Client: The target is a cytidylyltransferase domain-containing protein from Escherichia coli.
Target sequence: MRTKIIAIIPARSGSKGLRNKNALMLIDKPLLAYTIEAALQSEMFEKVIVTTDSEQYGAIAESYGADFLLRPEELATDKASSFEFIKHALSIYTDYESFALLQPTSPFRDSTHIIEAVKLYQTLEKYQCVVSVTRSNKPSQIIRPLDDYSTLSFLTLIIVNIIETQ
Starting binder sequence: QSLRELFPEFLERLGSKGIRARFDPETGLYVFSNPRQIFEEAEELAENNDDLTEEDALALFAFFAVERLARQ

Computed backbone of the complex, before any changes:
């Protein structure tokens, strides 16, 4: 039996760092579009959604073939836990066994990488999950004084069983 | 508050919580046990550090879990 996985792409317009970075053009597409396309092209997900506070990001999601979920007003505050958008999405999209969290700030993680991650996930025992990170190849990463860990930490994907997170 | 100050805390939390991790060299991916605990630890770290989202905390957690295993 095939595992039903929902892909969740979190995209906030006011993220720490560059404002509105998910709408920045990289080559010929918004940054957000690369992750949407990789998720859809992998054909590993029963549903691909963008969770966002931004109507603009919702429009991008639809134009690239994903659904979007606008954050409710009560969850749009700075005090809302980052995982509240995951819980909100899962309260609406209830027919899935697993979710994959796909960070839109990793535009070069492609459909082949997603396929590998899902295939590994499907071989796992219960109460295990898959995590993908990338490593910086830039020597100057060590010289950035505040962000040694953030420079080395490049989460691109998590795949996990929904019930097993509860 | 700084990410550098949080690194020893992550290592201690992994050890005290029994979270296990392995690296899969064929895929370059990581496999973690105890996903509930992992999300709980990431949430707690983000609550205690205004500089982090919970996704950032989970990324740091994943990275440091591998470094802890490499030291053993």
């Amino acid at each position: 039996m095939r595992t039903k996985i929902i892909a969740i792409i979190p995209a906030r317009s006011g993220s720490k760092g560059l404002r509105n970075k998910n709408a920045l053009m990289l080559i010929d597409k918004p940054l957000l579009a690369y992750t949407i396309e990789a998720a859809l092209q992998s054909e590993m997900f029963e549903k691909v959604i963008v969770t966002t506070d931004s109507e603009q990001y919702g429009a991008i999601a639809e134009s690239y073939g994903a659904d979007f979920l606008l954050r409710p007003e009560e969850l749009a505050t700075d005090k809302a836990s980052s995982f509240e958008f995951i819980k909100h999405a899962l309260s609406i999209y209830t027919d899935y066994e697993s979710f994959a969290l796909l960070q839109p700030t990793s535009p070069f993680r492609d459909s082949t990488h997603i396929i590998e991650a899902v295939k590994l996930y499907q071989t796992l025992e219960k109460y295990q999950c898959v995590v993908s990170v990338t490593r910086s190849n830039k020597p100057s990463q060590i010289i950035r004084p505040l962000d040694d860990y953030s420079t080395l930490s490049f989460l691109t994907l998590i795949i996990v069983n929904i019930i097993e997170t509860q | 508050q700084s990410l550098r100050e949080l690194f020893p805390e992550f290592l201690e939390r992994l050890g005290s919580k029994g979270i296990r991790a392995r690296f899969d060299p064929e895929t370059g991916l990581y496999v973690f046990s105890n996903p509930r605990q992992i999300f709980e630890e990431a949430e707690e770290l983000a609550e205690n550090n205004d500089d982090l989202t919970e996704e950032d905390a989970l990324a740091l957690f994943a990275f440091f879990a591998v470094e802890r295993l490499a030291r053993q």
Every structure and every outcome here is a prediction model's view of the interface, not a laboratory measurement. The first mutant carries two mutations in the binder, Ala42 to Leu in helix 2 and Phe63 to Gln in helix 3. How does it compare with the starting design?

Consultant: Its predicted binding is stronger, so both mutations go into the baseline. Residue 42 lies against the target's Phe83 before and after. Residue 63 changes more: Phe63 has no lasting contact, while the Gln63 side chain hydrogen-bonds to Ser153 of the target, including its backbone. A likely reason is that a polar amide can make such bonds and a phenyl ring cannot. The pose also shifts, with the binder's Glu54 trading a hydrogen bond to Ser81 for a salt bridge with Arg12. The mutations arrive together, so neither can claim the gain.

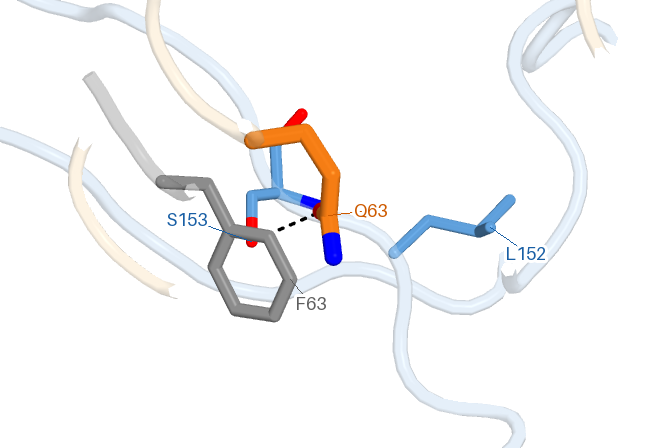
Close-up of Phe63 to Gln, with the old side chain in gray, the new one in orange and target residues Leu152 and Ser153 in blue. Each close-up shows one of several predicted models, with close polar atoms joined by dashes; the discussion ignores those that don't recur across predictions.

Client: Next is Pro35 to Trp, at the start of helix 2.

Consultant: This mutant is a poorer predicted binder, and the baseline stays as it was. Pro35 sits against the target's Tyr127, Val160 and Glu164. Trp35 keeps the last two but exchanges Tyr127 for Cys129. Next door, Arg36 loses its backbone-to-backbone hydrogen bond with Glu164, and Phe39 gives up Thr165 while reaching Phe83. Perhaps the much larger side chain crowds this spot and disturbs its neighbours.

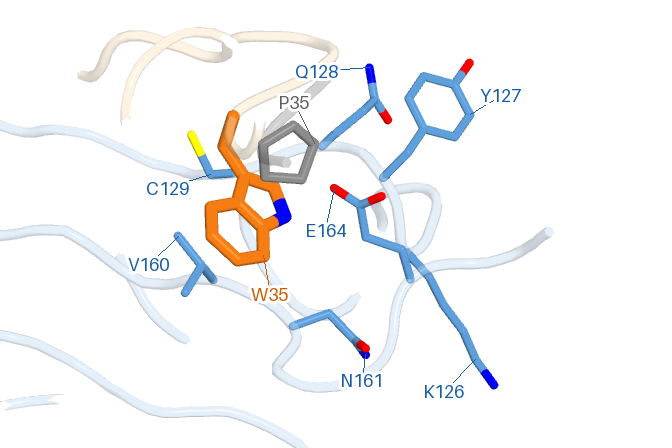
Close-up of Pro35 to Trp, with target residues including Tyr127, Cys129, Val160 and Glu164.

Client: What about a mutant with Leu3 to Lys in helix 1 and Val66 to Ile in helix 3?

Consultant: Predicted affinity is essentially unchanged, so neither mutation is kept. Leu3 rests on the target's Ile142, whereas Lys3 has only a faint contact with Arg144. Since both of those side chains are positively charged, little attraction is expected. Ile66 makes firmer contact with Val133 and Arg135 than Val66 does. Thr53 also loses its contact with Asp78. The gain and the losses may offset each other, but the pairing leaves that unproven.

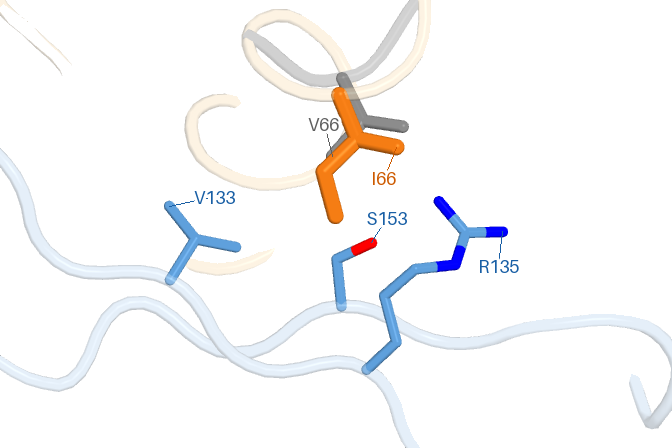
Close-up of Val66 to Ile, with target residues Val133, Arg135 and Ser153.

Client: Leu60 to Phe is also in helix 3. Does a larger hydrophobic side chain matter there?

Consultant: It is expected to bind about as well as the baseline, which is retained. Neither Leu60 nor Phe60 holds a steady contact with the target, which may be why the swap matters so little. The other changes are scattered: Phe39 gains Phe83, Ala57 loses that same residue, and Thr53 loses Lys16.

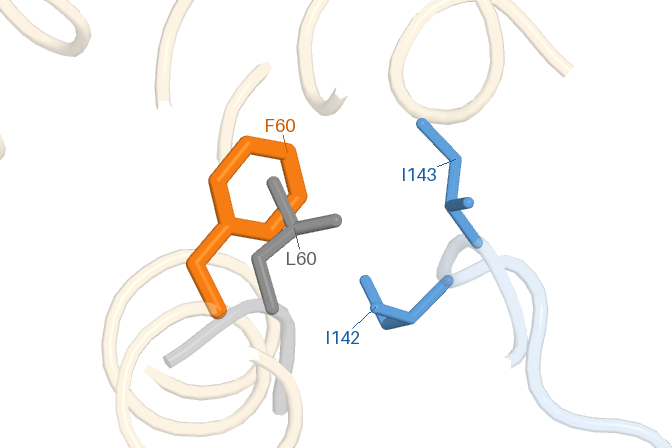
Close-up of Leu60 to Phe, with target residues Ile142 and Ile143.

Client: Now a mutant with Thr53 to Ile, in the loop before helix 3, and Glu55 to Gln, just inside that helix.

Consultant: The pair is predicted to weaken binding, and the baseline is left alone. Thr53 touches the target's Lys16 and Asp78; Ile53 moves to Thr105. Glu55 forms a salt bridge with Lys21, and Gln55 has no steady contact. Gln is neutral, so it cannot replace that charge pairing. The pose shifts too, and salt bridges from Glu43 to Lys87 and from Glu54 to Arg12 and Arg71 disappear. New contacts from Phe7 and Phe39 evidently don't make up the difference, though the two mutations can't be judged separately.

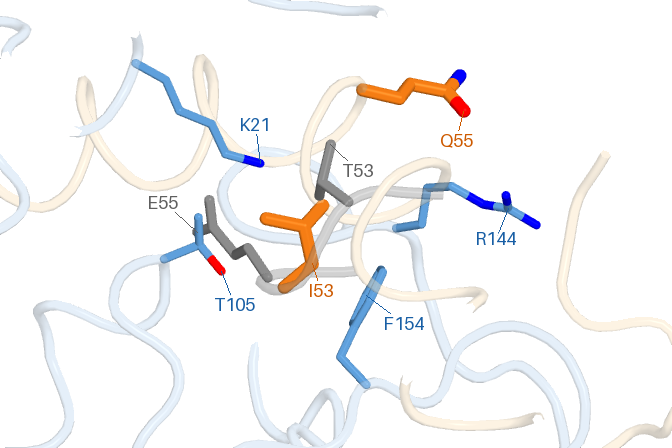
Close-up of Thr53 to Ile and Glu55 to Gln, with the old binder laid onto the new pose and target residues Lys21, Thr105, Arg144 and Phe154.

Client: Leu58 to Ile, in the middle of helix 3, looks conservative. What is its effect?

Consultant: Predicted affinity decreases, so Leu58 remains in the baseline. Leu58 lies among the target's Phe83, Leu101 and Leu155. Ile58 keeps Leu155 but leaves the other two for Gln103. Nearby, Ala62 loses Val133 and Gln63 loses a hydrogen bond to Ser153. Ile is as hydrophobic as Leu but shaped differently, so the fit of the side chain probably matters here as well as its greasiness.

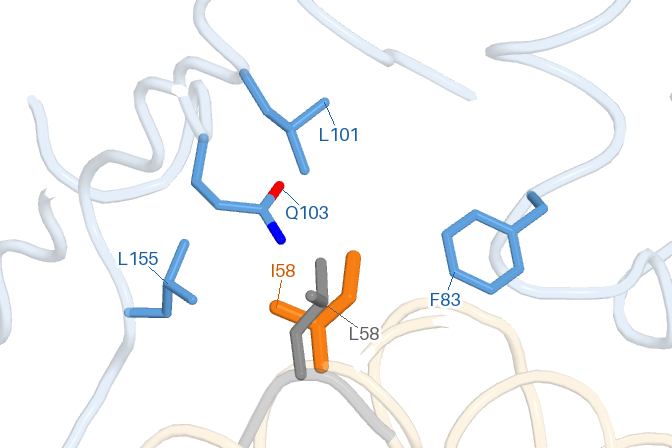
Close-up of Leu58 to Ile, with target residues Phe83, Leu101, Gln103 and Leu155.

Client: Helix 2 again: Phe39 to Ile together with Leu42 to Pro.

Consultant: This one is expected to be a much weaker binder, and both mutations are dropped. Phe39 contacts the target's Phe99, Ile158, Val160 and Thr165, and Leu42 contacts Phe83. In the mutant, the model cannot settle on a reliable placement for the binder, so there are no new contacts to interpret. Proline tends to disrupt helices, which makes Pro42 a plausible cause, but this mutant alone cannot separate it from Ile39.

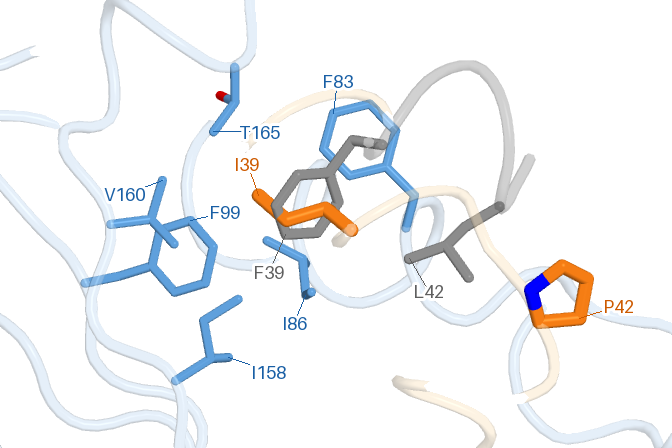
Close-up of Phe39 to Ile and Leu42 to Pro, with target residues including Phe83, Phe99, Ile158, Val160 and Thr165.

Client: And Leu42 to Tyr, with nothing else altered?

Consultant: Predicted binding is far weaker, and Leu42 stays. Leu42 simply rests on Phe83. Tyr42 touches the target's Ser82, Leu101 and Leu155 and hydrogen-bonds to Gln103, yet it does so in a different overall pose. Those contacts therefore can't be read as additions to the old interface. Tyr is bulkier and more polar than Leu, and probably does not fit where Leu42 sat.

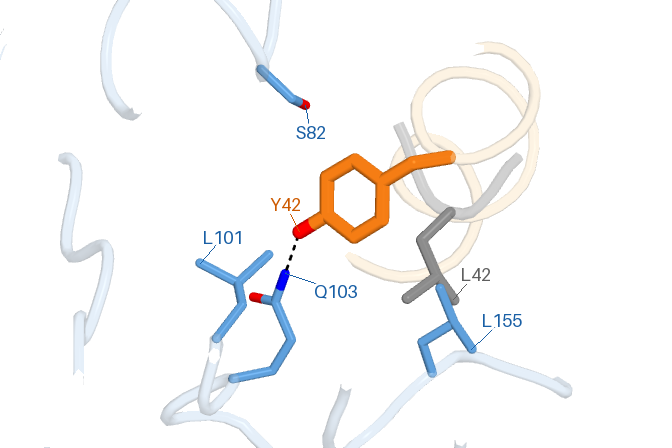
Close-up of Leu42 to Tyr, with the old binder laid onto the new pose and target residues Ser82, Leu101, Gln103 and Leu155.

Client: Consider a helix 3 mutant with Ala57 to Gly and Leu60 to Tyr.

Consultant: No real change in predicted affinity, so the baseline stands. Ala57 touches the target's Phe83, while Gly57, lacking a side chain, only grazes Leu18. Tyr60 goes the other way, meeting Phe108, Ser136 and Phe154 where Leu60 has no steady partner. The pose shifts, and Glu43 loses its salt bridge with Lys87 as Arg36 loses its backbone bond to Glu164. New aromatic contacts may be balancing those losses.

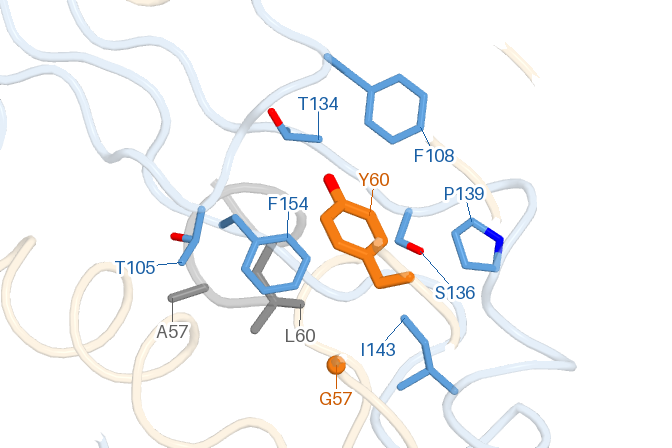
Close-up of Leu60 to Tyr and Ala57 to Gly, with the old binder laid onto the new pose and target residues including Phe108, Ser136 and Phe154.

Client: Leu58 to Ile comes back here, now joined by Ala62 to Ile one turn along the helix.

Consultant: The double mutant is a poorer predicted binder than the baseline, which does not change. Ile58 keeps the target's Phe83 and Leu155 this time but still loses Leu101. Ile62 gains Val131 and holds Val133 and Leu155, while giving up Ser153 and Phe154. Around them, Tyr30 and Phe61 both lose contact with Val131. The result agrees with Ile58 on its own; a larger residue at 62 does not rescue it.

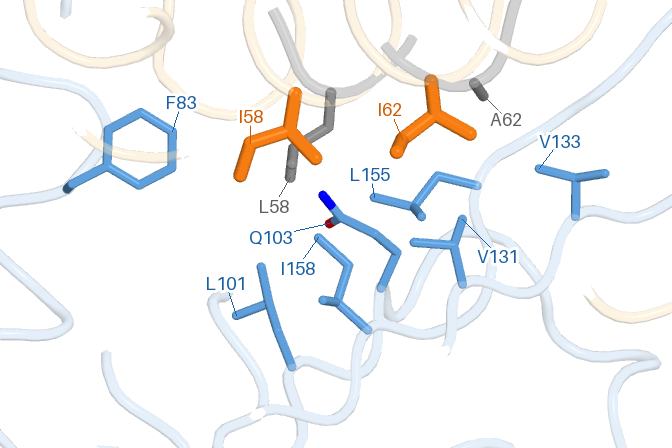
Close-up of Ala62 to Ile and Leu58 to Ile, with target residues including Phe83, Leu101, Val131, Val133 and Leu155.

Client: Phe39 to Ile also returns, this time with Glu54 to Trp at the start of helix 3.

Consultant: This mutant is predicted to bind about as well as the baseline, and it isn't adopted. Ile39 keeps Thr165 and gains Phe83, but loses the target's Phe99, Ile158 and Val160. Glu54 has salt bridges with Arg12 and Arg71; uncharged Trp54 cannot form them and sits against Ser82 instead. The contacts don't show clearly why the total comes out level. Still, Ile39 is tolerated in this pairing, which shifts suspicion for the earlier collapse towards Pro42.

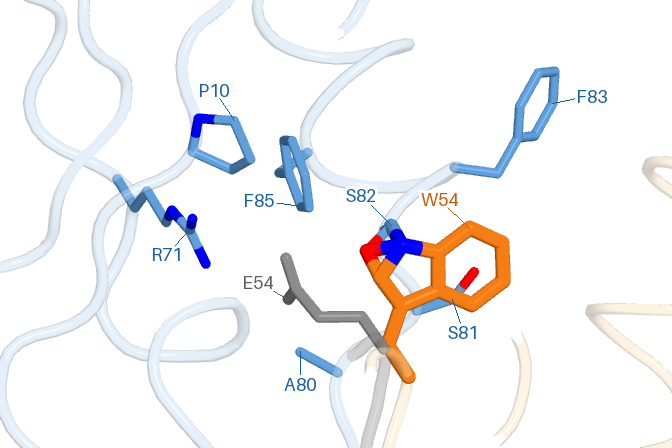
Close-up of Glu54 to Trp, with target residues including Arg71, Ser82 and Phe85.

Client: Moving to strand 2, what does Val31 to Arg do?

Consultant: It is predicted to weaken binding severely, so Val31 is kept. Val31 nestles against the target's Leu120, Leu124 and Gln128. With Arg31, the model finds no dependable placement for the binder. The probable reason is charge: a long, positively charged side chain is a poor match for a site lined largely by leucines.

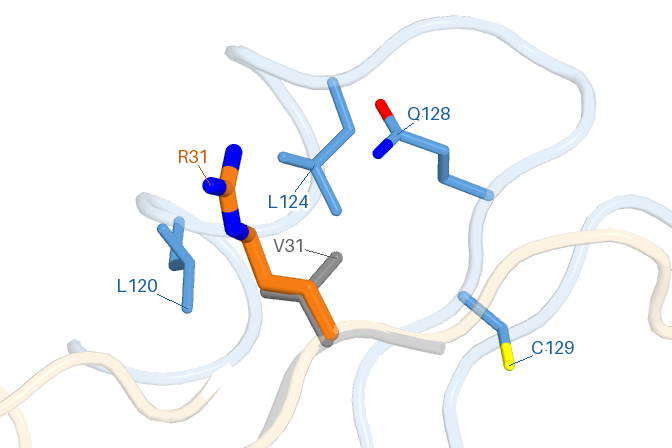
Close-up of Val31 to Arg, with target residues Leu120, Leu124, Gln128 and Cys129.

Client: Then a mutant with Phe7 to Tyr in helix 1 and Tyr30 to Phe in strand 2.

Consultant: Predicted binding is level with the baseline, which carries on unaltered. Tyr7 gains a contact with the target's Leu146. Phe30 loses Val133 but retains both its contact with Val131 and the backbone-to-backbone hydrogen bond there. Tyr and Phe differ by only one hydroxyl group, which fits the small effect. Arg36 also rearranges, exchanging its backbone bond with Glu164 for a side-chain bond to the backbone of Ile163.

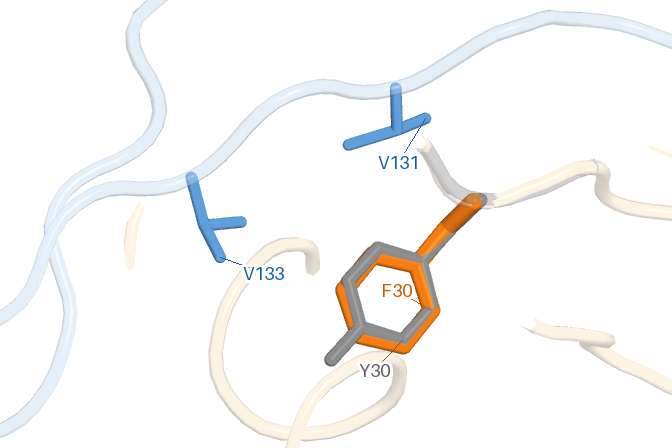
Close-up of Tyr30 to Phe, with target residues Val131 and Val133.

Client: Position 58 once more: Leu58 to Thr, with Glu67 to Arg further along helix 3.

Consultant: Predicted affinity decreases, and neither mutation is retained. Thr58 has no steady contact, so Leu58's hold on the target's Phe83, Leu101 and Leu155 is gone. Arg67 finds Phe108, where Glu67 has no lasting partner, but the whole pose is different. Thr is smaller and more polar than Leu, a likely handicap among hydrophobic neighbours, although Arg67 may share the blame.

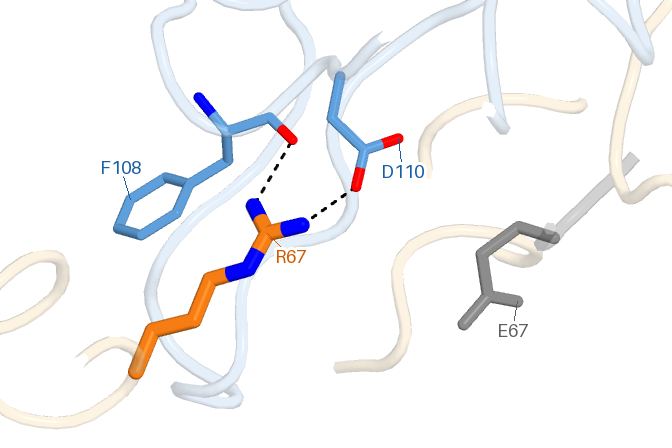
Close-up of Glu67 to Arg, with the old binder laid onto the new pose and target residues Phe108 and Asp110.

Client: How does Gln63 to Asn fare when paired with Glu67 to Thr?

Consultant: About equal to the baseline in predicted binding, so Gln63 and Glu67 remain. Asn63 still hydrogen-bonds to the backbone of the target's Ser153 and adds contact with Leu152, though it loses Gln63's other bond to Ser153. Both residues carry an amide, which probably explains why the swap is tolerated. Residue 67 has no steady contact in either form.

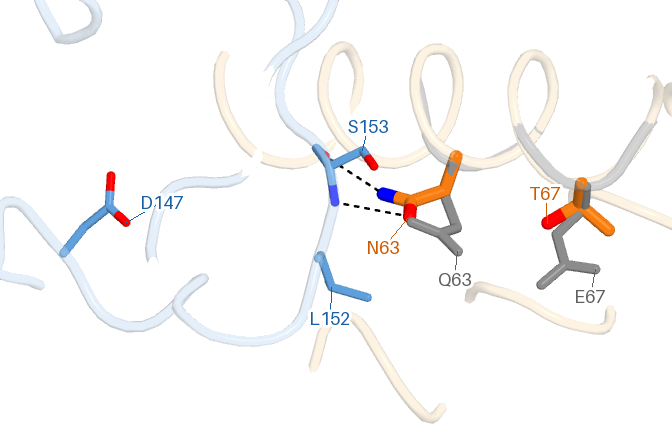
Close-up of Gln63 to Asn and Glu67 to Thr, with target residues Asp147, Leu152 and Ser153.

Client: Two sites near the edge: Asp50 to Pro in the loop after helix 2, and Leu69 to Ala near the end of helix 3.

Consultant: This mutant is a better predicted binder, and both mutations join the baseline. Their own contacts don't explain it. Residue 50 is only marginally near the target's Lys79 before and after, and residue 69 has no steady contact either way. Elsewhere, Phe32 gains Cys129, Ser33 gains Tyr127, and Arg36 again swaps its backbone bond with Glu164 for a side-chain bond to the backbone of Ile163. Which mutation helps, and how, remains open.

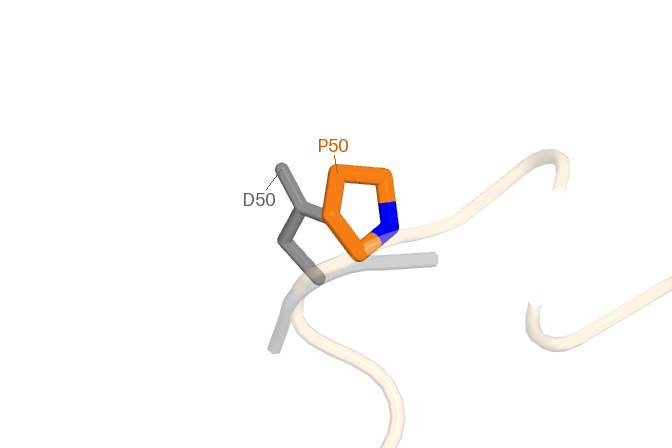
Close-up of Asp50 to Pro, where no target residue is close enough to be drawn.

Client: Phe32 to Pro puts a proline in strand 2, beside Val31. What is predicted?

Consultant: Predicted binding is stronger again, and Pro32 enters the baseline. Like Phe32, it keeps the backbone-to-backbone hydrogen bond with the target's Cys129 and lies against Cys129 and Val131. Around it, Asp24 gains Leu120 and Val66 gains Val133, while Val31 loses Leu120 and Arg36 loses a salt bridge with Glu164. With gains and losses this mixed, the contacts don't account for the improvement.

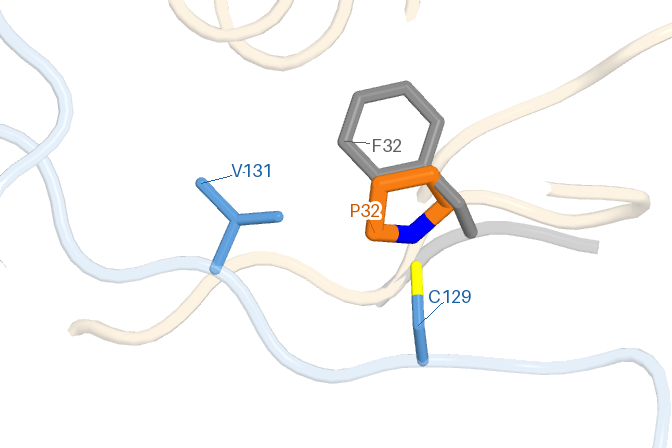
Close-up of Phe32 to Pro, with target residues Cys129 and Val131.

Client: Which design is best overall, and how far has it come?

Consultant: It is the last baseline, carrying Pro32, Leu42, Pro50, Gln63 and Ala69, and its predicted binding is far stronger than the starting design's.
Final binder sequence: QSLRELFPEFLERLGSKGIRARFDPETGLYVPSNPRQIFEELEELAENNPDLTEEDALALFAQFAVERAARQ

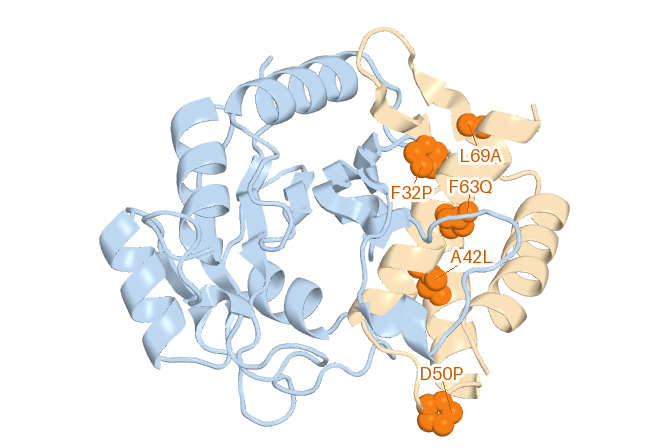
The whole final complex, with the target in pale blue, the binder in pale orange and the side chains that differ from the start as orange spheres.

Client: So what does this target want from a binder?

Consultant: The predictions favor a strand flanked by two helices. In strand 2, residues 30, 32 and 34 pair through their backbones with the target's Val131, Cys129 and Tyr127. Position 30 accepts Tyr or Phe, and 32 does better with Pro than Phe. Position 31 needs a compact hydrophobic residue such as Val; avoid Arg.

In helix 2, Pro35 is preferred to Trp. Phe39 serves well, and Ile there came out level alongside Trp54. Leu42 suits the contact with Phe83, while Tyr is strongly disfavored and Pro is suspect, though tested only with Ile39.

In helix 3, keep Leu58 facing Phe83, Leu101 and Leu155: Ile was weaker both alone and with Ile62, and Thr was weaker alongside Arg67. Position 63 favors an amide, Gln or Asn, that can bond to Ser153. Val or Ile can serve at 66, against Val133.

Charge matters at the rim, with more doubt. Glu43 pairs with Lys87 and Arg4 with Asp148 in the final model, and losing Glu55's charge, together with Thr53, accompanied weaker predicted binding. Positions 50 and 69 show that helpful mutations can also lie where there is hardly any contact, for reasons these models leave unexplained.